# Design review: a nanobody against a Flavobacteriaceae lumazine-binding protein

The nanobody covers a largely helical surface of a lumazine-binding protein from Flavobacteriaceae. Isoleucines and a glycine form a nonpolar patch there, bordered by a second helical stretch and by loops carrying serines and acidic residues.

Target sequence: MKYTLLFFSMFISTLSISQESLSTANGKIIVGIFMNGYQAGDTLKMKSVMHPNMTMQRAYLSEEQENLLLYIKSSDLLNYAANAGKKLVWEEKLTDYIVNSDGNIAHIWVSYEYYKDGKFNHCGANSFTLVYTDESWKILNIIDSIRIGSCNKE

Starting nanobody: EVQLVESGGGLVQPGRSLTLSCAASGFISDKVIMGWYRQAPGKQRELVAAILVKYELYADSVKGRFTISRDNAKNSIYLQMNSLRPEDTALYYCARARVRPSGGDDFYWGQGTQVTVSS

This is the structural model for those sequences.
């Protein structure tokens, strides 16, 4: 008597060990929500992706060719957006993203172009530092840098 | 393992409307980014709309015409597409953000639903 044993391959589902990390696509969406809120003057939308203790600086070159740093309170940024947003004919267009993440921290480098009244005004970059807390990624710091005449505009 | 099932695609005339639906097989926190991406032949997959909690993000090409919404009780998102144009023709994918990227993928993807806008 010959018995043929048919073995069904059982897929053993293993539980994946998950580690917190910010993906490039998710980073783009978080920054996009922040910038859309800023452009629209929607401070609740901005706050949805801001850490309560978010800080901001602007790095710039003075007329005297000194490298300077302007400190911007997050409350002042929010007030500016709220007062300017609905009257604005300016626009920031985000062009390129570089996302690096390790564990509960991430960094996003974003190139942008700034338009006023539909006309190109300047370009620059934003450096975003993010942290994972309270089950979400939050922007903890922004450093803005402005460049004129060195943009890759075509 | 979370599965995403899209529905509602089809062939429509320009100027018409469609509603896409995406049902998830399990609970998804509203703190998880969900969205719609599309891919036309010979083009890269592009974001159409995303939602985080109740806050929406749209591609410039669809602002004012498309609306994303979320129903947390049904583990579902929707895309209302109004004033459809031939350039909206694409395979539309539901996406759920991965907390930890694996193998380079940033999202769990559905299989896609075809939208064709033609006379």
């Amino acid at each position: 008597m010959k018995y043929t044993l048919l073995f069904f391959s059982m897929f053993i589902s293993t539980l994946s060990i998950s580690q917190e990390s910010l993906s490039t696509a998710n980073g783009k969406i978080i920054v996009g929500i922040f910038m859309n809120g800023y452009q629209a003057g929607d401070t609740l939308k901005m706050k949805s992706v801001m850490h309560p203790n978010m800080t901001m600086q602007r790095a710039y070159l003075s007329e005297e060719q000194e490298n300077l740093l302007l400190y911007i309170k997050s409350s002042d940024l929010l007030n500016y957006a709220a007062n300017a947003g609905k009257k604005l004919v300016w626009e920031e267009k985000l062009t390129d993203y570089i996302v690096n993440s390790d564990g509960n921290i991430a960094h996003i480098w974003v190139s942008y172009e700034y338009y006023k009244d539909g006309k190109f005004n300047h370009c620059g970059a934003n450096s975003f530092t993010l942290v994972y807390t309270d089950e979400s990624w939050k922007i903890l710091n922004i450093i803005d840098s402005i460049r004129i005449g060195s943009c890759n505009k075509e | 393992e979370v599965q995403l099932v899209e529905s509602g695609g089809g062939l429509v005339q320009p100027g018409r409307s469609l509603t896409l639906s995406c049902a998830a097989s399990g609970f998804i926190s509203d703190k998880v980014i969900m969205g719609w991406y599309r891919q036309a032949p010979g083009k890269q997959r592009e974001l159409v709309a995303a939602i985080l909690v109740k806050y929406e993000l749209y591609a410039d090409s669809v602002k004012g015409r498309f609306t994303i919404s979320r129903d947390n009780a049904k583990n579902s998102i929707y895309l209302q597409m109004n004033s459809l144009r031939p350039e909206d023709t694409a395979l539309y994918y539901c996406a759920r953000a991965r907390v930890r990227p694996s193998g380079g993928d940033d999202f769990y993807w559905g299989q896609g639903t075809q939208v064709t806008v033609s006379s």

All structures and outcomes here are computed, and none has been tested by experiment. Residues are numbered sequentially along each chain, without an antibody numbering scheme.

In the starting design, CDR1 reaches from target Asn26 and Ile29 to the loop at Asp134. CDR2 spans target Ile29 and Ile33 and the helix around Lys45, while CDR3 follows the target chain from Glu20 into the nonpolar patch. This design is the first running best.

## Candidate 1: K31I + P101N

Binder Lys31 in CDR1 hydrogen-bonds to the backbone of target Asp134 and lies against Glu135, while Pro101 in CDR3 rests on target Ser21 and Ser23. With both replaced, predicted affinity decreases sharply, and the starting design stays. No reliable binding pose emerges. Isoleucine cannot donate a side-chain hydrogen bond and asparagine lacks proline's rigidity, so either edit could be responsible.

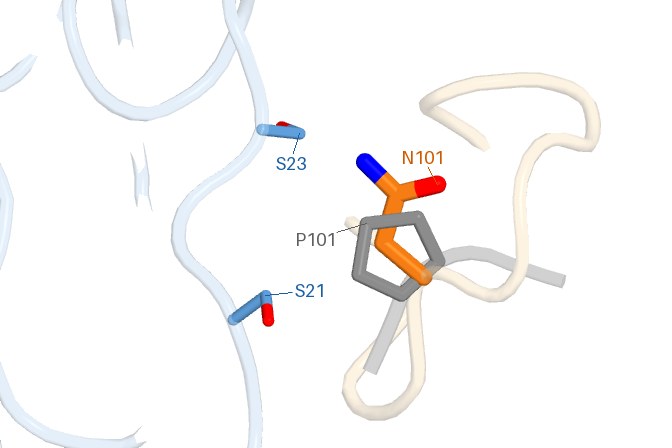
P101N is shown near target Ser21 and Ser23, with the old side chain in gray, the new one in orange and target residues in blue. Only one of the repeated predictions is pictured each time, with dashes for its possible hydrogen bonds; the text counts only contacts that most of the models share.

## Candidate 2: V99L

Val99 in CDR3 touches target Glu20 and shares a backbone hydrogen bond with Ser21. Leucine increases predicted affinity, and V99L enters the running best. Leu99 only grazes target Glu20, Ser21 and Tyr132, so the contacts do not readily explain the gain.

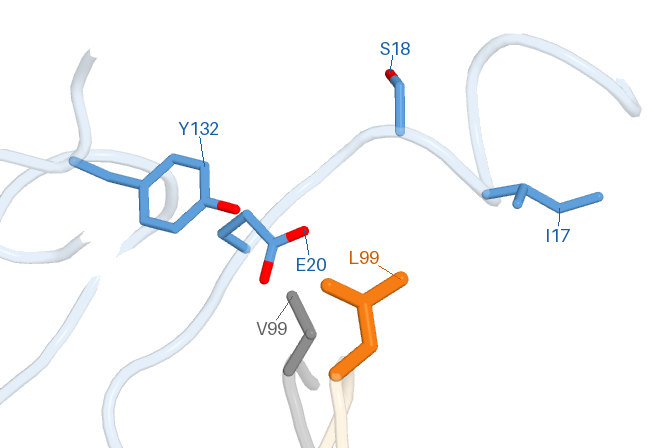
V99L appears among target Ile17, Ser18, Glu20 and Tyr132.

## Candidate 3: K31H

This edit changes only binder Lys31, the partner of target Asp134 and Glu135. The result is a large decrease in predicted affinity, and lysine is kept. The variant cannot be placed on the target with confidence. Histidine is shorter and mostly uncharged, which suggests that this acidic loop needs lysine's reach, its charge or both.

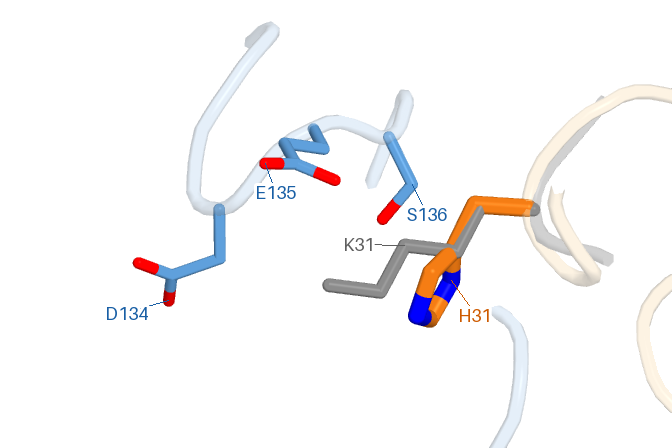
K31H is drawn beside target Asp134, Glu135 and Ser136.

## Candidate 4: L57G + R98T + P101E

Leu57 in CDR2 covers target Ile29 and Gly32. In CDR3, Arg98 brushes target Asn26 and Pro101 sits against target Ser21. Predicted affinity decreases steeply, and none of the edits is retained. The pose is uncertain. Stripping the leucine side chain from the nonpolar patch is a plausible cause, though it cannot be separated from the CDR3 changes.

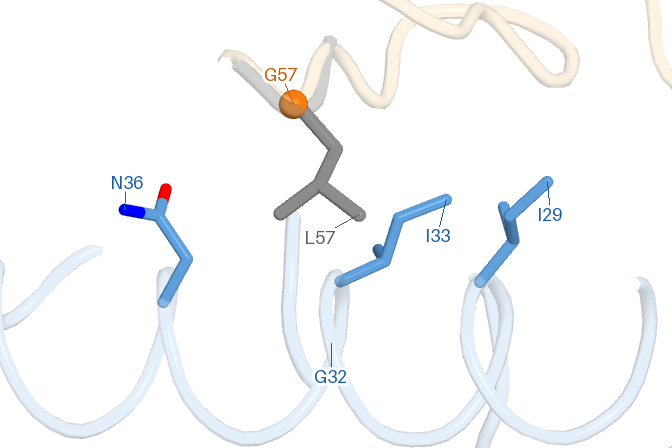
L57G, laid onto the earlier design's pose, is shown with target Ile29, Gly32, Ile33 and Asn36.

## Candidate 5: V53R

Val53 in CDR2 has no consistent contact with the target. Arginine leaves predicted affinity essentially unchanged, so the running best keeps valine. Arg53 lies near target Lys138, another positive charge. Elsewhere, binder Lys31 gains a salt bridge to target Glu135, and binder Phe107 loses contact with target Ile29. These effects may roughly cancel.

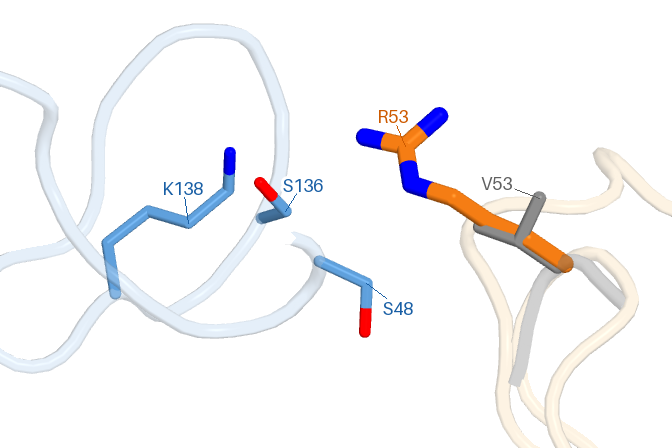
V53R is seen with target Ser48, Ser136 and Lys138.

## Candidate 6: I33K + Y55S

The binder's own Ile33, in CDR1, meets target Asn26 and Ile29, and Tyr55 in CDR2 lies across target Leu44, Lys45 and Ser48. Together the edits greatly decrease predicted affinity and are dropped. No dependable pose remains. Lysine would put a charge against a nonpolar side chain, and serine would uncover the surface beneath the tyrosine ring; either could be costly.

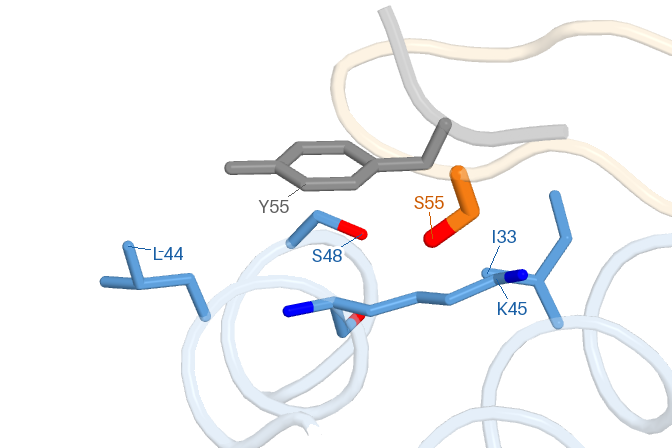
Y55S, overlaid on the earlier design's pose, appears with target Ile33, Leu44, Lys45 and Ser48.

## Candidate 7: L99F + D106L

In CDR3, Leu99 lightly contacts target Glu20, Ser21 and Tyr132. Binder Asp106 sits against target Ser23 and Ala25 and hydrogen-bonds to the Ala25 backbone. A large decrease in predicted affinity follows, leaving the running best as it was. The modelled complex is too uncertain to assign contacts. Phenylalanine may crowd the loop, or leucine may fit poorly where aspartate met the target backbone.

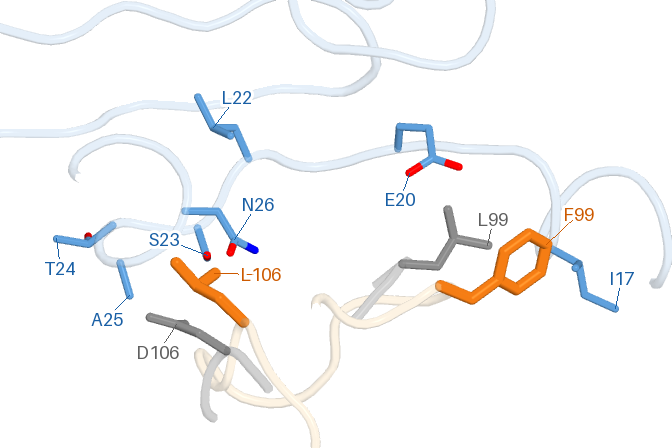
D106L and L99F, laid onto the earlier design's pose, are shown with target residues including Glu20, Ser23, Ala25 and Asn26.

## Candidate 8: V53R + P101G + D106A

Binder Val53 has no steady partner, Pro101 touches target Ser21, and Asp106 engages target Ser23 and Ala25. Predicted affinity increases, and all three edits join V99L in the running best.

Arg53 again approaches target Lys138, Gly101 skims target Glu20 and Ser21, and Ala106 makes a backbone hydrogen bond to target Asn26. Because V53R alone is neutral, the CDR3 pair is the likelier source of the gain. Smaller residues may let that loop settle against the start of the helix, but neither edit is isolated.

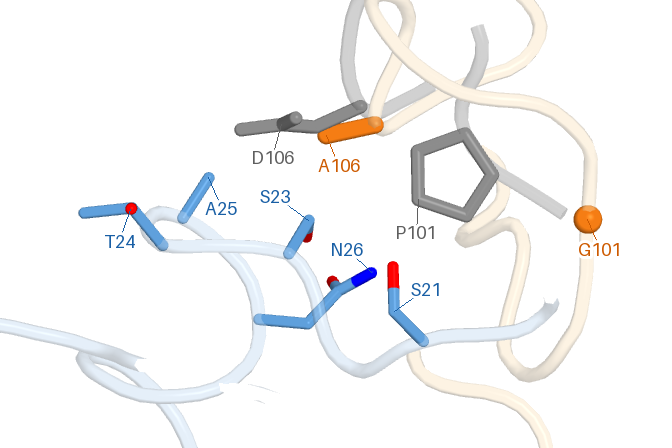
D106A and P101G are drawn alongside target Ser21, Ser23, Thr24, Ala25 and Asn26.

## Candidate 9: E56Y

Glu56 in CDR2 hydrogen-bonds through its backbone to target Lys45. With tyrosine here, predicted affinity decreases, and the edit is set aside. Tyr56 keeps the same bond and its ring gains no partner, so the contacts leave the loss unexplained.

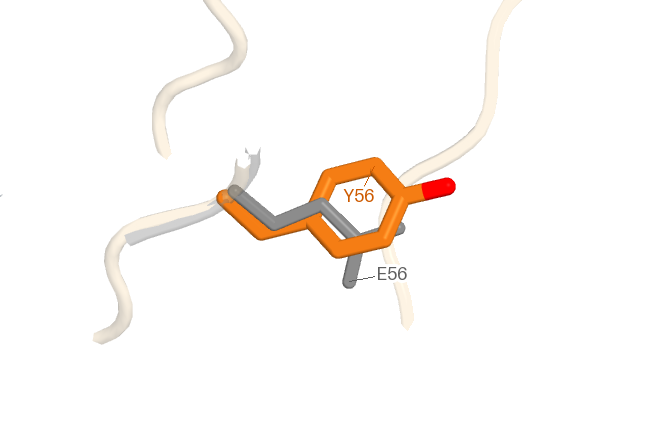
E56Y is shown with no target residue near enough to draw.

## Candidate 10: Y55H + A106E

Binder Tyr55 covers target Leu44, Lys45 and Ser48, while the backbone of Ala106 bonds to target Asn26. The pair decreases predicted affinity by a wide margin and is not carried forward. His55 touches the same residues as tyrosine, and Glu106 lies against target Ser23 and Ala25 without the Asn26 bond. The smaller, more polar ring may cover the helix less well, or glutamate may shift CDR3.

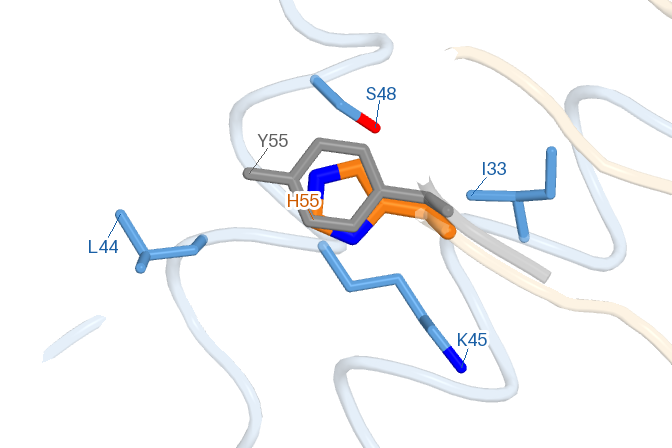
Y55H is seen beside target Ile33, Leu44, Lys45 and Ser48.

## Candidate 11: L52G + L57E

Both CDR2 leucines sit on the nonpolar patch, Leu52 against target Ile33 and Leu57 over target Ile29 and Gly32. Predicted affinity decreases heavily, so both stay. The variant finds no convincing pose. Opening a gap and placing a carboxylate on nonpolar surface would each be expected to weaken binding, though their shares are unknown.

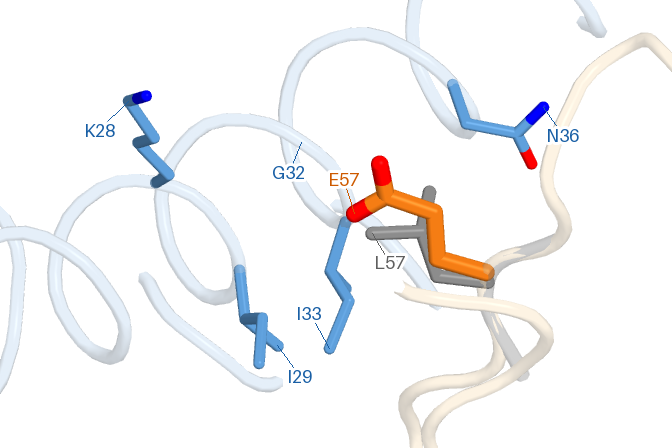
L57E, superimposed on the earlier design's pose, appears with target Lys28, Ile29, Gly32, Ile33 and Asn36.

## Candidate 12: R53G + E56P

Binder Arg53 lies near the like charge of target Lys138, and Glu56 makes its backbone bond to target Lys45. This pair brings an increase in predicted affinity, and both edits pass into the running best.

Gly53 has no lasting target contact, and Pro56 preserves the Lys45 bond. Proline may stiffen CDR2 in a suitable shape, while glycine removes a possible repulsion. Since arginine and valine fare alike at position 53, charge relief is an uncertain explanation, and the gain belongs to the pair.

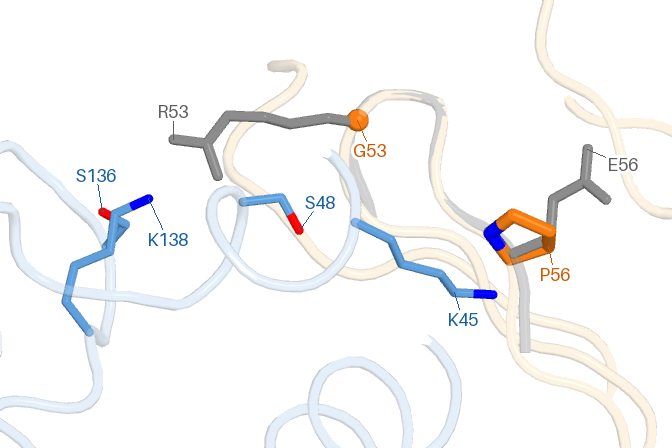
E56P and R53G are shown with target Lys45, Ser48, Ser136 and Lys138.

## Candidate 13: K31S + L57N + R100Q

Binder Lys31 now forms a salt bridge with target Asp134 alongside its original contacts. Leu57 still covers target Ile29 and Gly32, and Arg100 in CDR3 makes a backbone hydrogen bond to target Glu20. Replacing all three decreases predicted affinity drastically, and the running best holds. No pose is trustworthy. Losing lysine may be enough, judging by K31H, but a polar asparagine on the nonpolar patch or the lost arginine could also contribute.

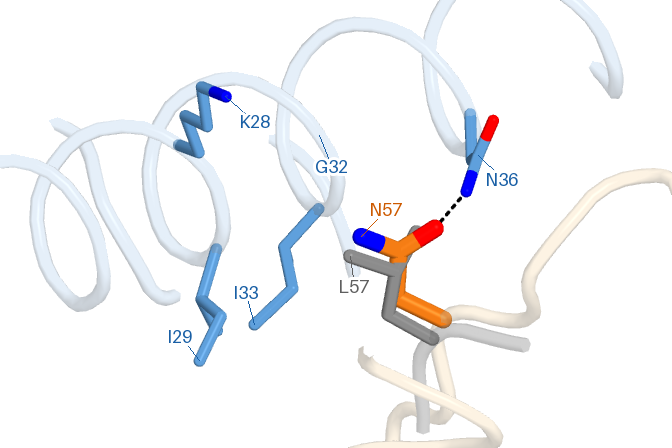
L57N is drawn near target Lys28, Ile29, Gly32, Ile33 and Asn36.

## Candidate 14: Y55F

This edit removes the hydroxyl from binder Tyr55, which rests on target Leu44, Lys45 and Ser48. Predicted affinity holds about steady, and tyrosine remains in the running best. Phe55 contacts the same residues, suggesting that the ring does the work and the hydroxyl adds little.

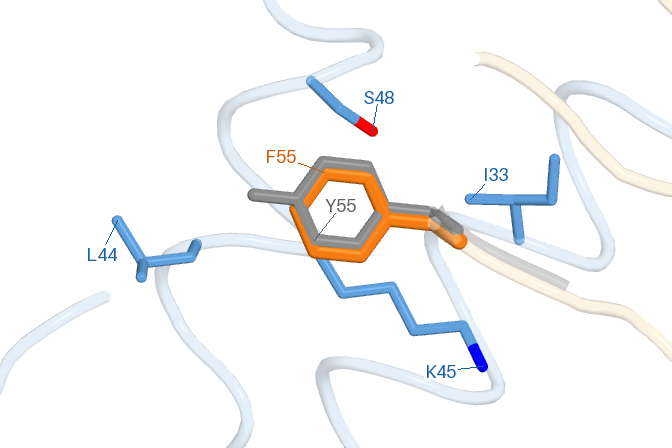
Y55F appears next to target Ile33, Leu44, Lys45 and Ser48.

## Candidate 15: P56E + G101P

These edits restore two starting residues. Binder Pro56 bonds through its backbone to target Lys45, and Gly101 makes glancing contact with target Ser18, Gln19 and Ser21. Predicted affinity decreases sharply, and neither reversal is kept.

Glu56 retains the Lys45 bond, but Pro101 now meets target Gly103, Asn104 and Tyr132, which points to a changed placement of CDR3. Both residues are tolerated in earlier designs, so their cost probably depends on the surrounding edits.

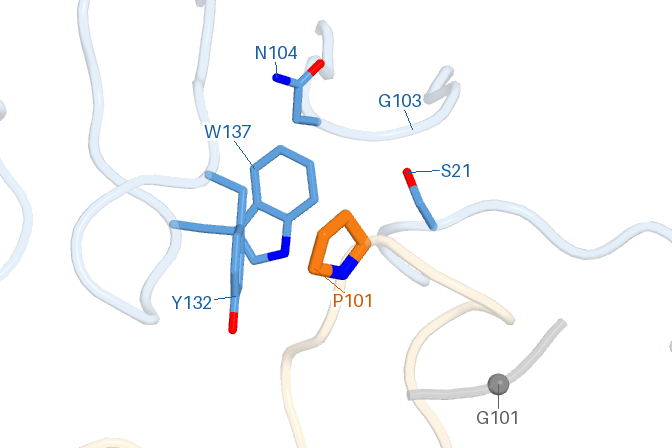
G101P, with the old binder laid onto the new pose, is shown with target Ser21, Gly103, Asn104, Tyr132 and Trp137.

## The resulting design: V53G + E56P + V99L + P101G + D106A

Candidate 12 is the best overall, with a confidently modelled interface and a predicted affinity far above that of the starting design.

Final sequence: EVQLVESGGGLVQPGRSLTLSCAASGFISDKVIMGWYRQAPGKQRELVAAILGKYPLYADSVKGRFTISRDNAKNSIYLQMNSLRPEDTALYYCARARLRGSGGDAFYWGQGTQVTVSS

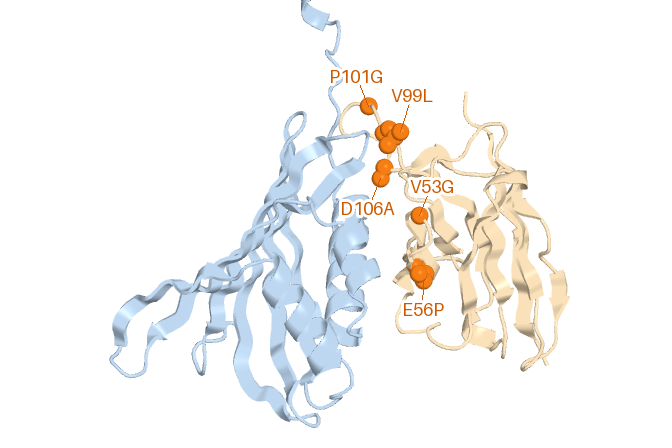
The final complex shows the target in pale blue and the binder in pale orange, with side chains that differ from the start as orange spheres.

## What this target wants from a binder

The predictions favor a nonpolar centre, with binder Ile33, Ala50, Leu52 and Leu57 covering target Ile29, Ile30, Gly32 and Ile33, and binder Phe107 against target Ala25 and Asn26. Charged, polar or glycine replacements among binder positions 33, 52 and 57 all accompany large losses and are best avoided, although none is tested alone.

At the edges, the predictions favor a long, positive side chain at binder position 31, facing target Asp134 and Glu135, where histidine does not replace lysine. Position 55 suits tyrosine or phenylalanine over target Leu44, Lys45 and Ser48.

Binder positions 56, 100 and 106 make backbone hydrogen bonds to target Lys45, Glu20 and Asn26, respectively, so loop shape probably matters there. The favored residues are leucine at 99, glycine at 53 paired with proline at 56, and glycine at 101 paired with alanine at 106. Tyrosine at 56 is disfavored, as are the tested combinations that put leucine or glutamate at 106.